Biochemist: A methionine on one of the target's helices lies against a leucine from our antibody's first VL loop. The target is urease subunit gamma from Sinorhizobium fredii, and the binder is an Fv.

Target sequence: MNLTPREKDKLLISMAAMVARRRLERGVKLNHPEAIALITDFVVEGARDGRSVAELMEAGAHVLTRDQVMEGIAEMIHDIQIEATFPDGTKLVTVHEPIR

Starting design: VH: EVQLVESGGGLVQPGGSLRLSCAASGFDTSDYVMNWVRQAPGKGLEWVGEILHFFLARTTHYAESVKGRFTISRDDSKNSLYLQMNSLKTEDTAVYYCARWPPDGFDFFGDPDYTEPWGQGTTVTVSS VL: DIVMTQTPLSLSVTPGQPASISCKSSQSVLKVEGKILLNWVLQKPGQSPQRLIYELSNRLSGVPDRFSGSGSGTDFTLKISRVEAEDVGVYYCMQSGRIKTFGQGTKLEIK

Computed backbone of the complex, before any changes:
Amino acid sequence: MNLTPREKDKLLISMAAMVARRRLERGVKLNHPEAIALITDFVVEGARDGRSVAELMEAGAHVLTRDQVMEGIAEMIHDIQIEATFPDGTKLVTVHEPIR
Amino acid sequence: EVQLVESGGGLVQPGGSLRLSCAASGFDTSDYVMNWVRQAPGKGLEWVGEILHFFLARTTHYAESVKGRFTISRDDSKNSLYLQMNSLKTEDTAVYYCARWPPDGFDFFGDPDYTEPWGQGTTVTVSS
Amino acid sequence: DIVMTQTPLSLSVTPGQPASISCKSSQSVLKVEGKILLNWVLQKPGQSPQRLIYELSNRLSGVPDRFSGSGSGTDFTLKISRVEAEDVGVYYCMQSGRIKTFGQGTKLEIK
């Protein structure tokens, strides 16, 4: 299978998000890369589903709560900027203060 | 060999713009947190900003002194880091370094060869 | 922003003697997954900076064991058990939370 670097990145994010989701289901707090992956995957999938940039910016900030992540993670993550492909093109989605 | 080389420094007037480049060799910049740090003549170090290593995510953070004027970007096809500097002030006069930090959540245990390269620096002079 | 304050700003030491550099932060340094994000950086004369200590007390590869970091909360210390001629330079503490801030630096010289 010959994947471009970008296609490999998307696969890695999807796999990391699946792992993160399984950990949340077991009550395990997420580390920094797991939290980023889960929020990123939510935005990327929402974009593919045709949700708007404005909707995803708001909804992305409700994917994880402070209690679902390890010590200090919420404070480390101030913004996440995600390049996502929408039905009408590629756009930048910024999720501010994603873990509250 | 892991190396970082800055370029693009020079003399610029206040209010002008300049773009610095940081070319990486021996590693992939997208796997690491990359930083810009500056040092004014005869002064200490000042952190300028960072770009994180996450796939599809382009998270950047900046020191308050440069926020809104400077932008960090990465070109994965050239394995290079950039610092776009706009609305330059005389206080921005410094040697500018790029530096590699570990990825977030990286465990250094068991890697005796891990290094944290800094470039040699490129000089920016902002004066009339 | 967290302000990092170093003392002393200049230190002159006889070879073989210990040295100690204090760093105080204006608020607690961020702790992530049990790790305090406090670092020590050295800039030798005519060279680019290099990090010596990360996560409070961990030495990077190649850093001699005569260097040690310690502290908690807002008070941190770098100790050099026996200063050698190669240790000359400017030492900075740096907190590496959401943003990074350096102390003013401590110049270490040999008497």

Structural biologist: Every structure here, like every gain, loss or tie, is computed rather than measured. Numbering is sequential along each chain, with no antibody scheme. Binder residues carry VH or VL, and the rest, including that methionine, Met76, are the target's.

Biochemist: The first step changes VH Asp104 to Asn, VL Leu30 to Asn, VL Glu33 to Phe and VL Gly34 to Arg. Does that favour binding or disfavour it?

Structural biologist: It is predicted to disfavour it, so we keep the starting design. There, VL Leu30 rests on Met76, VL Glu33 touches Met70, and the backbones of VL Glu33 and VL Gly34 hydrogen-bond to Glu71. The variant has no reliable placement. Disturbing that loop is a plausible cause, though no single mutation can be blamed.

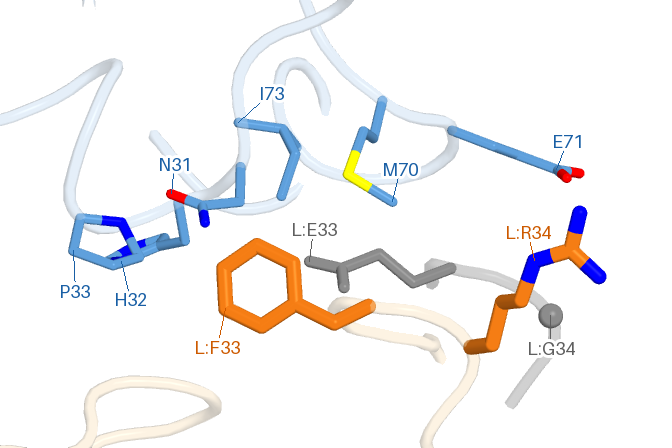
VL Glu33 to Phe and VL Gly34 to Arg near Met70 and Glu71, with old side chains gray, new ones orange and target residues blue. Only one of the repeated predictions is pictured each time, with dashes for its possible hydrogen bonds; the text goes by what most predictions agree on, which may be fewer bonds.

Biochemist: What is the expected outcome of VH Phe108 to Trp?

Structural biologist: Binding likely improves, making this the best design so far. Neither ring touches the target consistently, but in CDR-H2, VH Leu56 gains contact with Arg6 and Asp9, and VH Ala57 with Thr40. The benefit may be indirect.

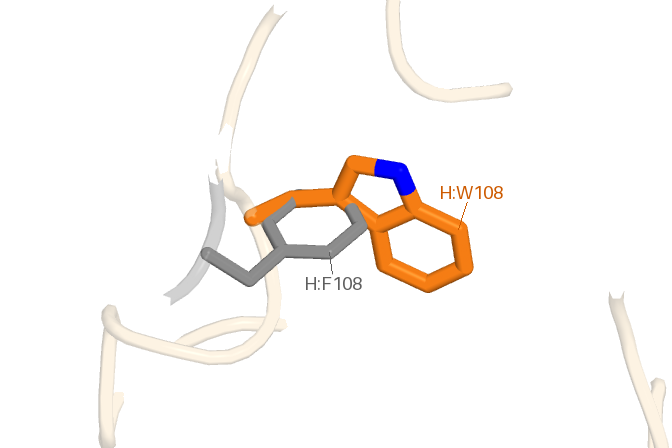
VH Phe108 to Trp, with no target residue close enough to draw.

Biochemist: True or false: VH Phe55 to Leu with VH Phe106 to Ile would outperform that design.

Structural biologist: False, it is predicted to underperform. VH Phe55 lies against Asp9, Leu12 and Ile13, whereas the leucine only grazes Pro33, Ile36 and Ala37. The binder shifts, and VH Phe54 leaves Pro33 and Ile36 for Asp9 and Leu12, as though replacing the missing ring. VH position 106 has no lasting contact either way.

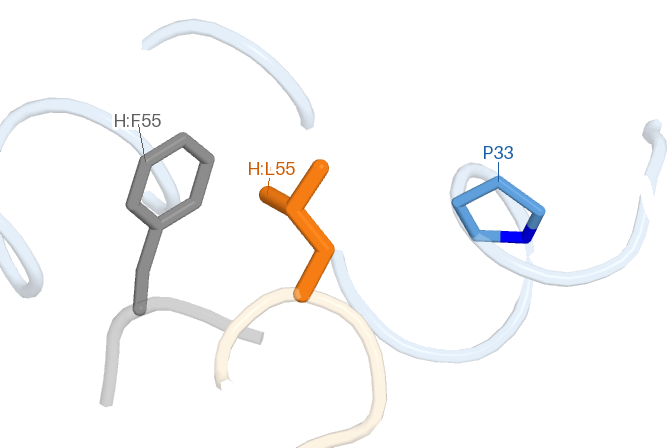
VH Phe55 to Leu near target Pro33, with the old binder laid onto the new pose.

Biochemist: If we changed VH Ala57 to Gln and VH Arg58 to His, would binding suffer?

Structural biologist: Yes, predicted binding suffers. VH Ala57 sits against Thr40, while VH Arg58 lies along Gln81 and pairs with its backbone. The variant finds no convincing pose. Either mutation might upset the fit beside that target strand.

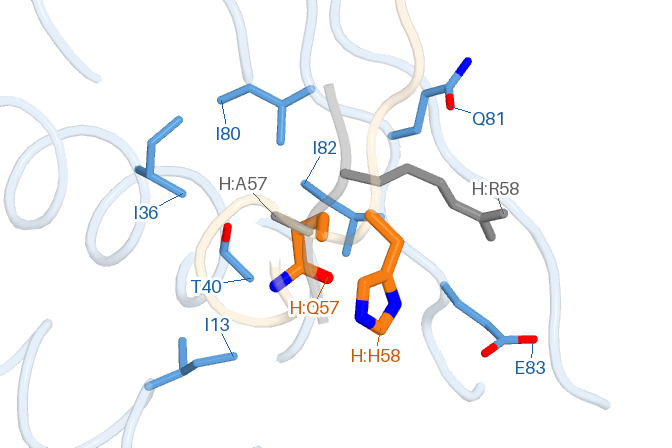
VH Ala57 to Gln and VH Arg58 to His near target Thr40, Ile80 and Gln81.

Biochemist: Could VH Phe106 to Ile alone boost binding?

Structural biologist: No, binding likely stays level, and the mutation is not kept. Neither side chain holds on to the target. Elsewhere, VH Thr59 gains hydrogen bonds to Asp79 and VH Phe54 loses Pro33. The tie points to VH Phe55 to Leu as the trouble in the earlier pair.

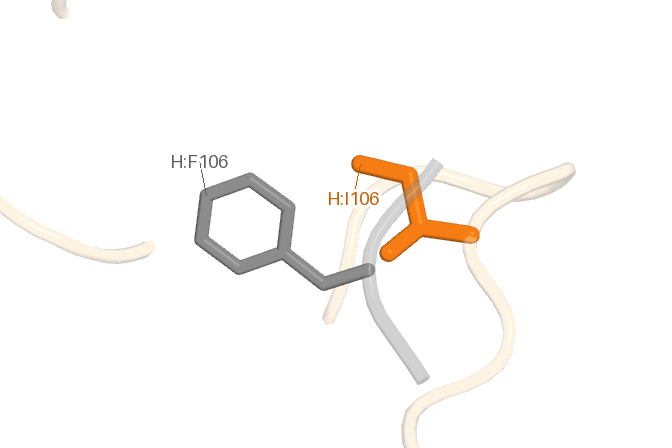
VH Phe106 to Ile, with no target residue near enough to show.

Biochemist: Does VH Phe55 to Leu by itself favour binding or disfavour it?

Structural biologist: It strongly disfavours it in the prediction. Without the ring against Asp9, Leu12 and Ile13, no dependable pose emerges. Leucine is also hydrophobic, so I infer that this helix needs the broad, flat surface of an aromatic ring.

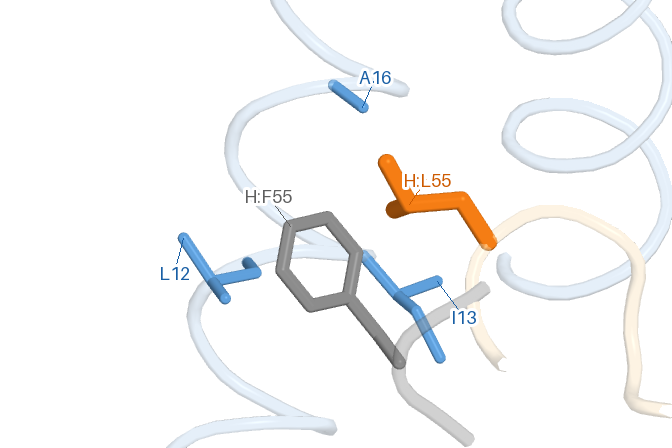
VH Phe55 to Leu near target Leu12, Ile13 and Ala16, with the old binder overlaid on the new pose.

Biochemist: What should we expect from VH Ala57 to Phe with VH Asp104 to Phe?

Structural biologist: Likely comparable binding, so neither is kept. VH Phe57 reaches Ile36 and Ile80 in place of Thr40, and VH Phe104 adds His32 to the existing Met76 contact. However, VH Leu56 loses Arg6 and Asp9, and VH Arg58 approaches the similarly positive Arg6. Gains and costs may cancel.

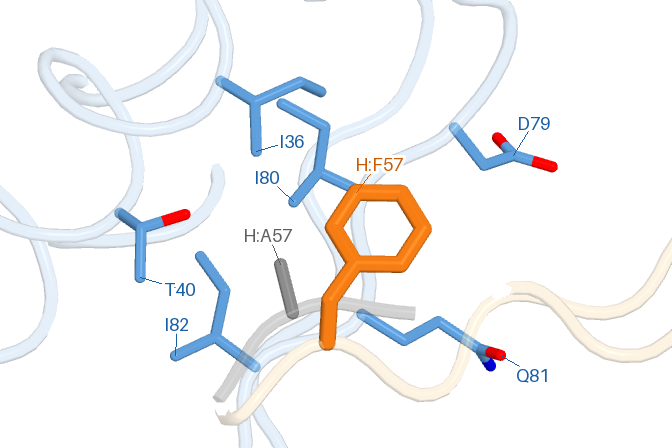
VH Ala57 to Phe near target Ile36, Thr40 and Ile80.

Biochemist: True or false: combining VH Val33 to Ala, VH Phe55 to Leu, VL Arg98 to Lys and VL Ile99 to Thr would beat the best design so far.

Structural biologist: False, it is expected to bind less well. The leucine only brushes the target, and the binder again shifts to put VH Phe54 on Asp9 and Leu12. VL Lys98 keeps the hydrogen bond to His78 but lacks arginine's salt bridge to Glu97. The other two positions make no consistent contact. I suspect the lost ring, though this step doesn't isolate it.

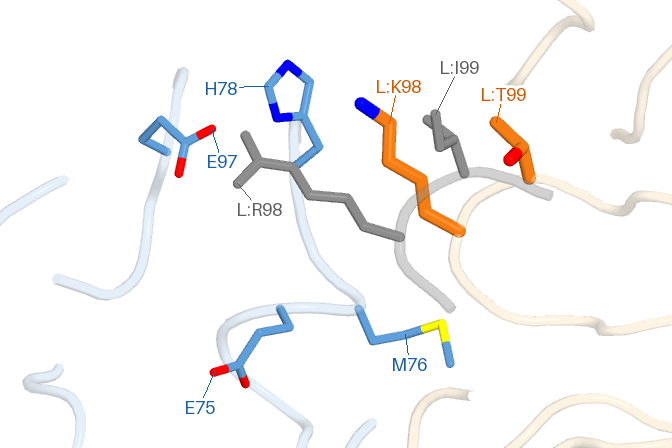
VL Arg98 to Lys and VL Ile99 to Thr near target His78 and Glu97.

Biochemist: Would binding suffer with VH Phe54 to Trp, VH Ala57 to Thr, VL Lys31 to Tyr and VL Ser96 to Ala?

Structural biologist: Yes, modelled binding suffers badly. Beforehand, VH Phe54 nestles among Ile13, Pro33, Ile36 and Ala37, VH Ala57 meets Thr40, VL Lys31 meets Glu71, and VL Ser96 skims Met76. Afterwards the binder cannot be placed with confidence. Tryptophan may be too bulky for that hydrophobic patch, but the other mutations could contribute.

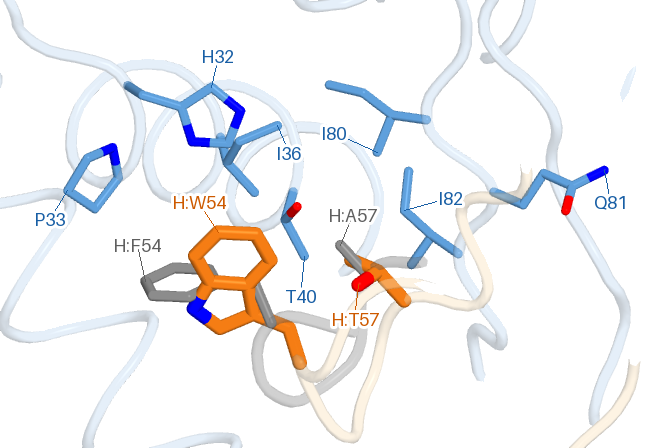
VH Phe54 to Trp and VH Ala57 to Thr near target Pro33, Ile36 and Thr40.

Biochemist: Could VH Pro102 to Ile strengthen binding?

Structural biologist: No, it likely weakens it, and the pose becomes uncertain. The proline has no stable target contact, so contacts don't explain this. It may help shape CDR-H3 in this particular sequence.

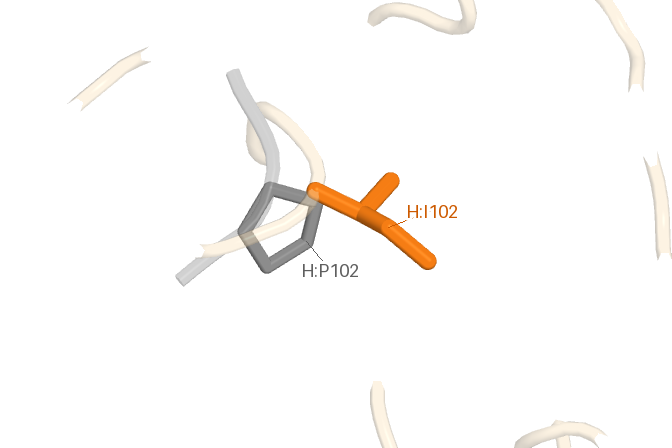
VH Pro102 to Ile, with no target residue within drawing range.

Biochemist: Do VH Phe54 to Tyr and VH Leu56 to Tyr together favour binding or disfavour it?

Structural biologist: They are predicted to disfavour it heavily, leaving no trustworthy pose. VH Phe54 occupies a nonpolar patch where a hydroxyl could be costly to bury. VH Leu56 fits against Arg6, Asp9 and Lys10, where a ring might crowd the helix. We can't separate the two effects.

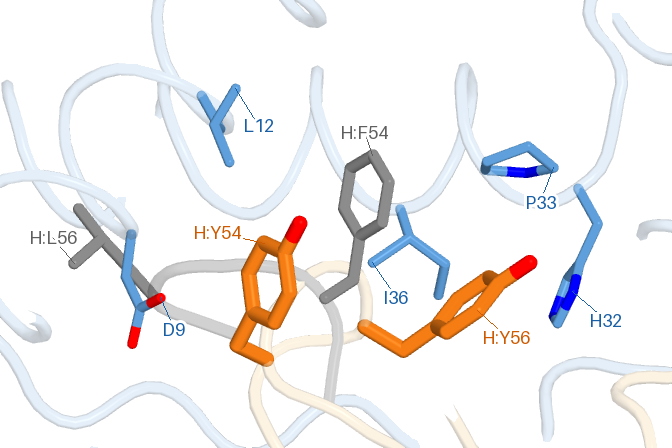
VH Phe54 to Tyr and VH Leu56 to Tyr near target Asp9, Leu12, Pro33 and Ile36, with the old binder laid onto the new pose.

Biochemist: What is expected of VH Pro102 to Ile, VH Asp104 to Glu, VH Asp107 to Ser and VL Arg98 to Ser together?

Structural biologist: Binding likely improves, and all four join VH Trp108 in the best design so far. VL Ser98 gives up the Glu97 salt bridge but keeps the His78 hydrogen bond and adds contact with Met76, which VH Glu104 now only grazes. VH positions 102 and 107 still lack steady contacts, yet their loop engages more: VH Phe106 meets His32 and VH Trp108 meets Pro33. VH Thr60 also hydrogen-bonds to Gln81. No mutation earns sole credit, and one that hurts alone is accommodated in this company.

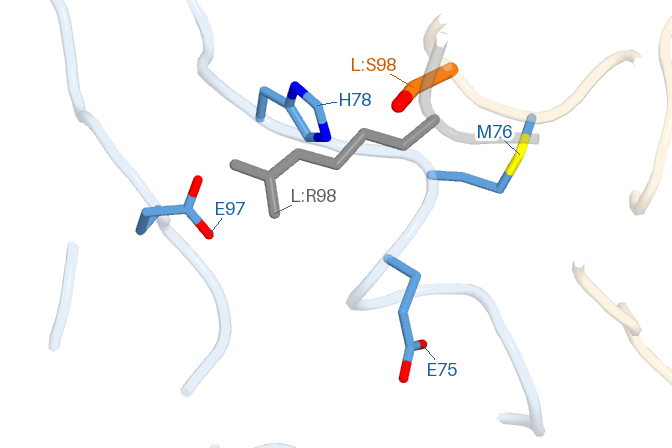
VL Arg98 to Ser near target Met76, His78 and Glu97.

Biochemist: True or false: VH Phe55 to Leu with VL Glu33 to Asn would outperform this new design.

Structural biologist: False, it is predicted to fall far short, with no settled pose. The mutations remove the ring from Asp9, Leu12 and Ile13 and alter the residue that touches Met70 and pairs with Glu71's backbone. Losing the ring could be enough to explain it.

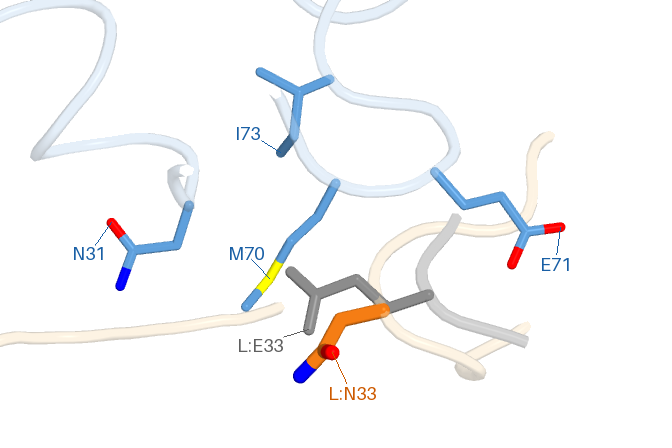
VL Glu33 to Asn near target Met70 and Glu71.

Biochemist: If only VH Phe55 to Leu were made in this background, would binding suffer?

Structural biologist: Yes, severely, according to the prediction. Again the binder has no reliable placement once that ring leaves the helix. The revised CDR-H3 apparently cannot make up for it.

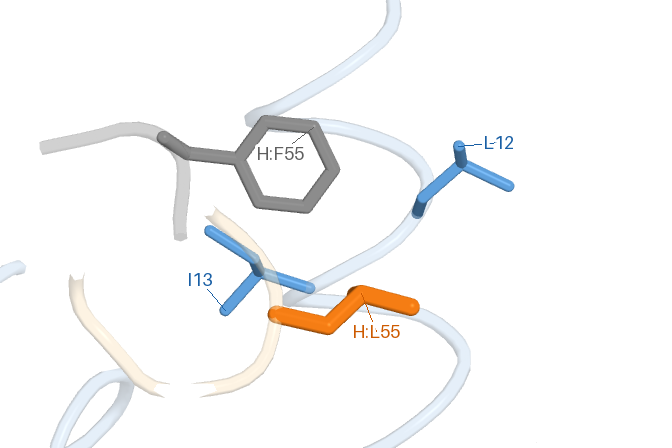
VH Phe55 to Leu near target Leu12 and Ile13, with the old binder superimposed on the new pose.

Biochemist: Could VL Leu37 to Ile boost binding?

Structural biologist: No, it likely stays level, so leucine remains. Isoleucine loses the contact with Met76, and hydrogen bonds from VH Thr60 to Gln81 and VH His61 to the His78 backbone disappear too. These contacts seem dispensable here.

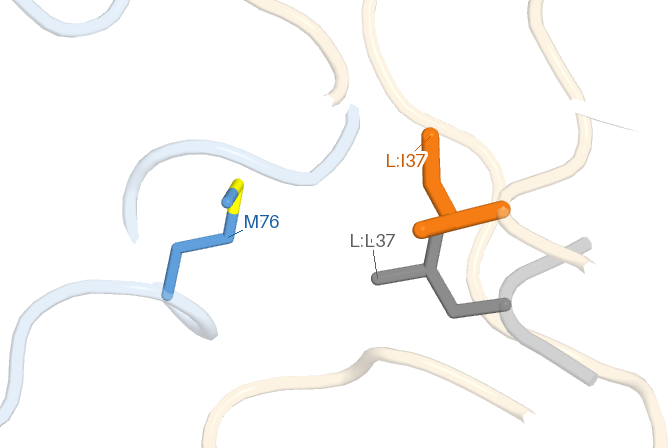
VL Leu37 to Ile near target Met76.

Biochemist: Does VL Val32 to Leu favour binding or disfavour it?

Structural biologist: It disfavours it in the model. Valine sits on Gly72 and Met76, and leucine reaches Ile73 as well. Across the interface, though, VH Phe54 trades Pro33 and Ile36 for Asp9 and Leu12, and VH Phe55 trades Asp9 for Ala16. The longer side chain may gain local contact at the expense of how CDR-H2 sits.

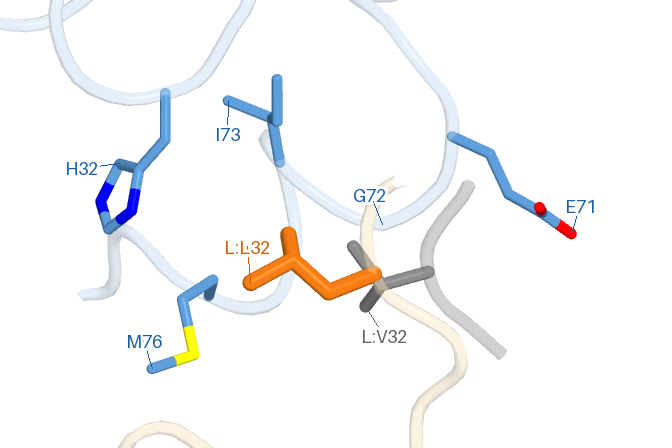
VL Val32 to Leu near target Gly72, Ile73 and Met76.

Biochemist: What is the expected outcome of VH Val33 to Ala with VH Phe106 to Gly?

Structural biologist: Likely a slight improvement, and both are carried forward. Glycine gives up the ring's packing against His32 and Pro33, but neighbouring VH Gly105 now forms a backbone-to-backbone hydrogen bond with His32, and VH Trp108 reaches Val19. VL Leu30 and VL Leu37 lose Met76. Glycine may let the loop settle closer, although VH Ala33 could contribute without steadily touching the target.

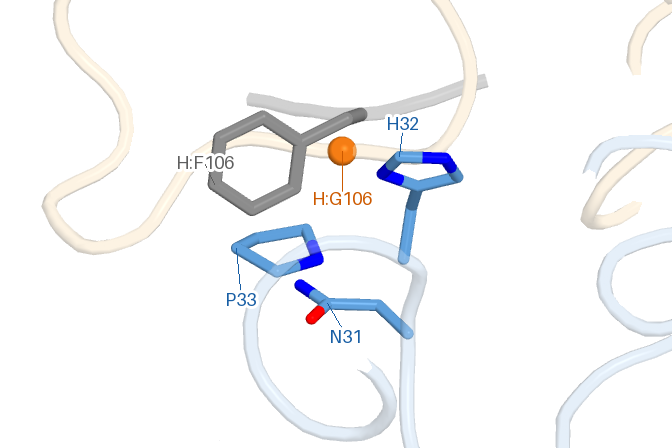
VH Phe106 to Gly near target Asn31, His32 and Pro33.

Biochemist: True or false: VH Phe55 to Tyr, VH Trp108 to Tyr, VL Glu33 to Asn and VL Gly34 to Phe would together beat the best design so far.

Structural biologist: False, predicted binding is weaker. VH Tyr55 keeps phenylalanine's contacts, but VH Tyr108 loses tryptophan's hold on Ala16, Val19, Pro33 and Glu34. VL Asn33 still touches Met70, yet both VL positions lose their backbone hydrogen bonds to Glu71, and VH Gly105 loses its bond to His32. Damage in either loop could account for the result.

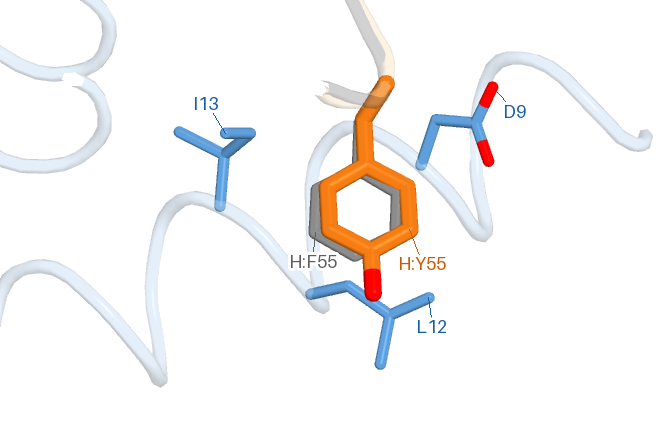
VH Phe55 to Tyr near target Asp9, Leu12 and Ile13.

Biochemist: Which design comes out best overall?

Structural biologist: The one carrying VH Val33 to Ala, VH Pro102 to Ile, VH Asp104 to Glu, VH Phe106 to Gly, VH Asp107 to Ser, VH Phe108 to Trp and VL Arg98 to Ser. It is predicted to bind far better than the start, with moderate confidence in the modelled interface.

Its sequence: VH: EVQLVESGGGLVQPGGSLRLSCAASGFDTSDYAMNWVRQAPGKGLEWVGEILHFFLARTTHYAESVKGRFTISRDDSKNSLYLQMNSLKTEDTAVYYCARWIPEGGSWFGDPDYTEPWGQGTTVTVSS VL: DIVMTQTPLSLSVTPGQPASISCKSSQSVLKVEGKILLNWVLQKPGQSPQRLIYELSNRLSGVPDRFSGSGSGTDFTLKISRVEAEDVGVYYCMQSGSIKTFGQGTKLEIK

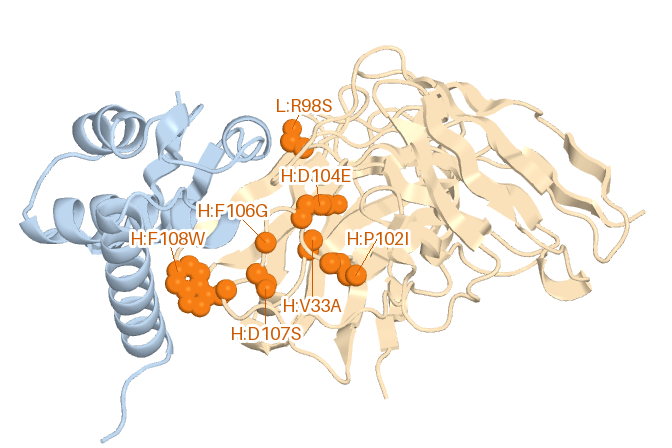
The whole final complex, with the target pale blue, the binder pale orange and side chains that differ from the start as orange spheres.

Biochemist: So what does this target want from a binder?

Structural biologist: The predictions favour an aromatic ring against Asp9, Leu12 and Ile13, with VH Phe55 the best-supported choice. Around it, they favour keeping nonpolar VH Phe54 by Pro33 and Ile36, VH Leu56 against Arg6, Asp9 and Lys10, and the backbone pairing of VH Leu56 and VH Arg58 with Glu83 and Gln81. In CDR-H3, they favour the large VH Trp108 over Ala16, Val19, Pro33 and Glu34 and, more tentatively, glycine at VH position 106. On the VL side, they favour compact VL Val32 on Gly72 and Met76, backbone hydrogen bonds to Glu71, and a polar partner for His78, for which VL Ser98 suffices.

They argue against leucine at VH position 55 or VL position 32 and, from combined mutations only, against enlarging VH Phe54 or replacing VL Gly34. Extra contacts alone do not assure a predicted gain, so judge each mutation by how the whole binder sits afterwards.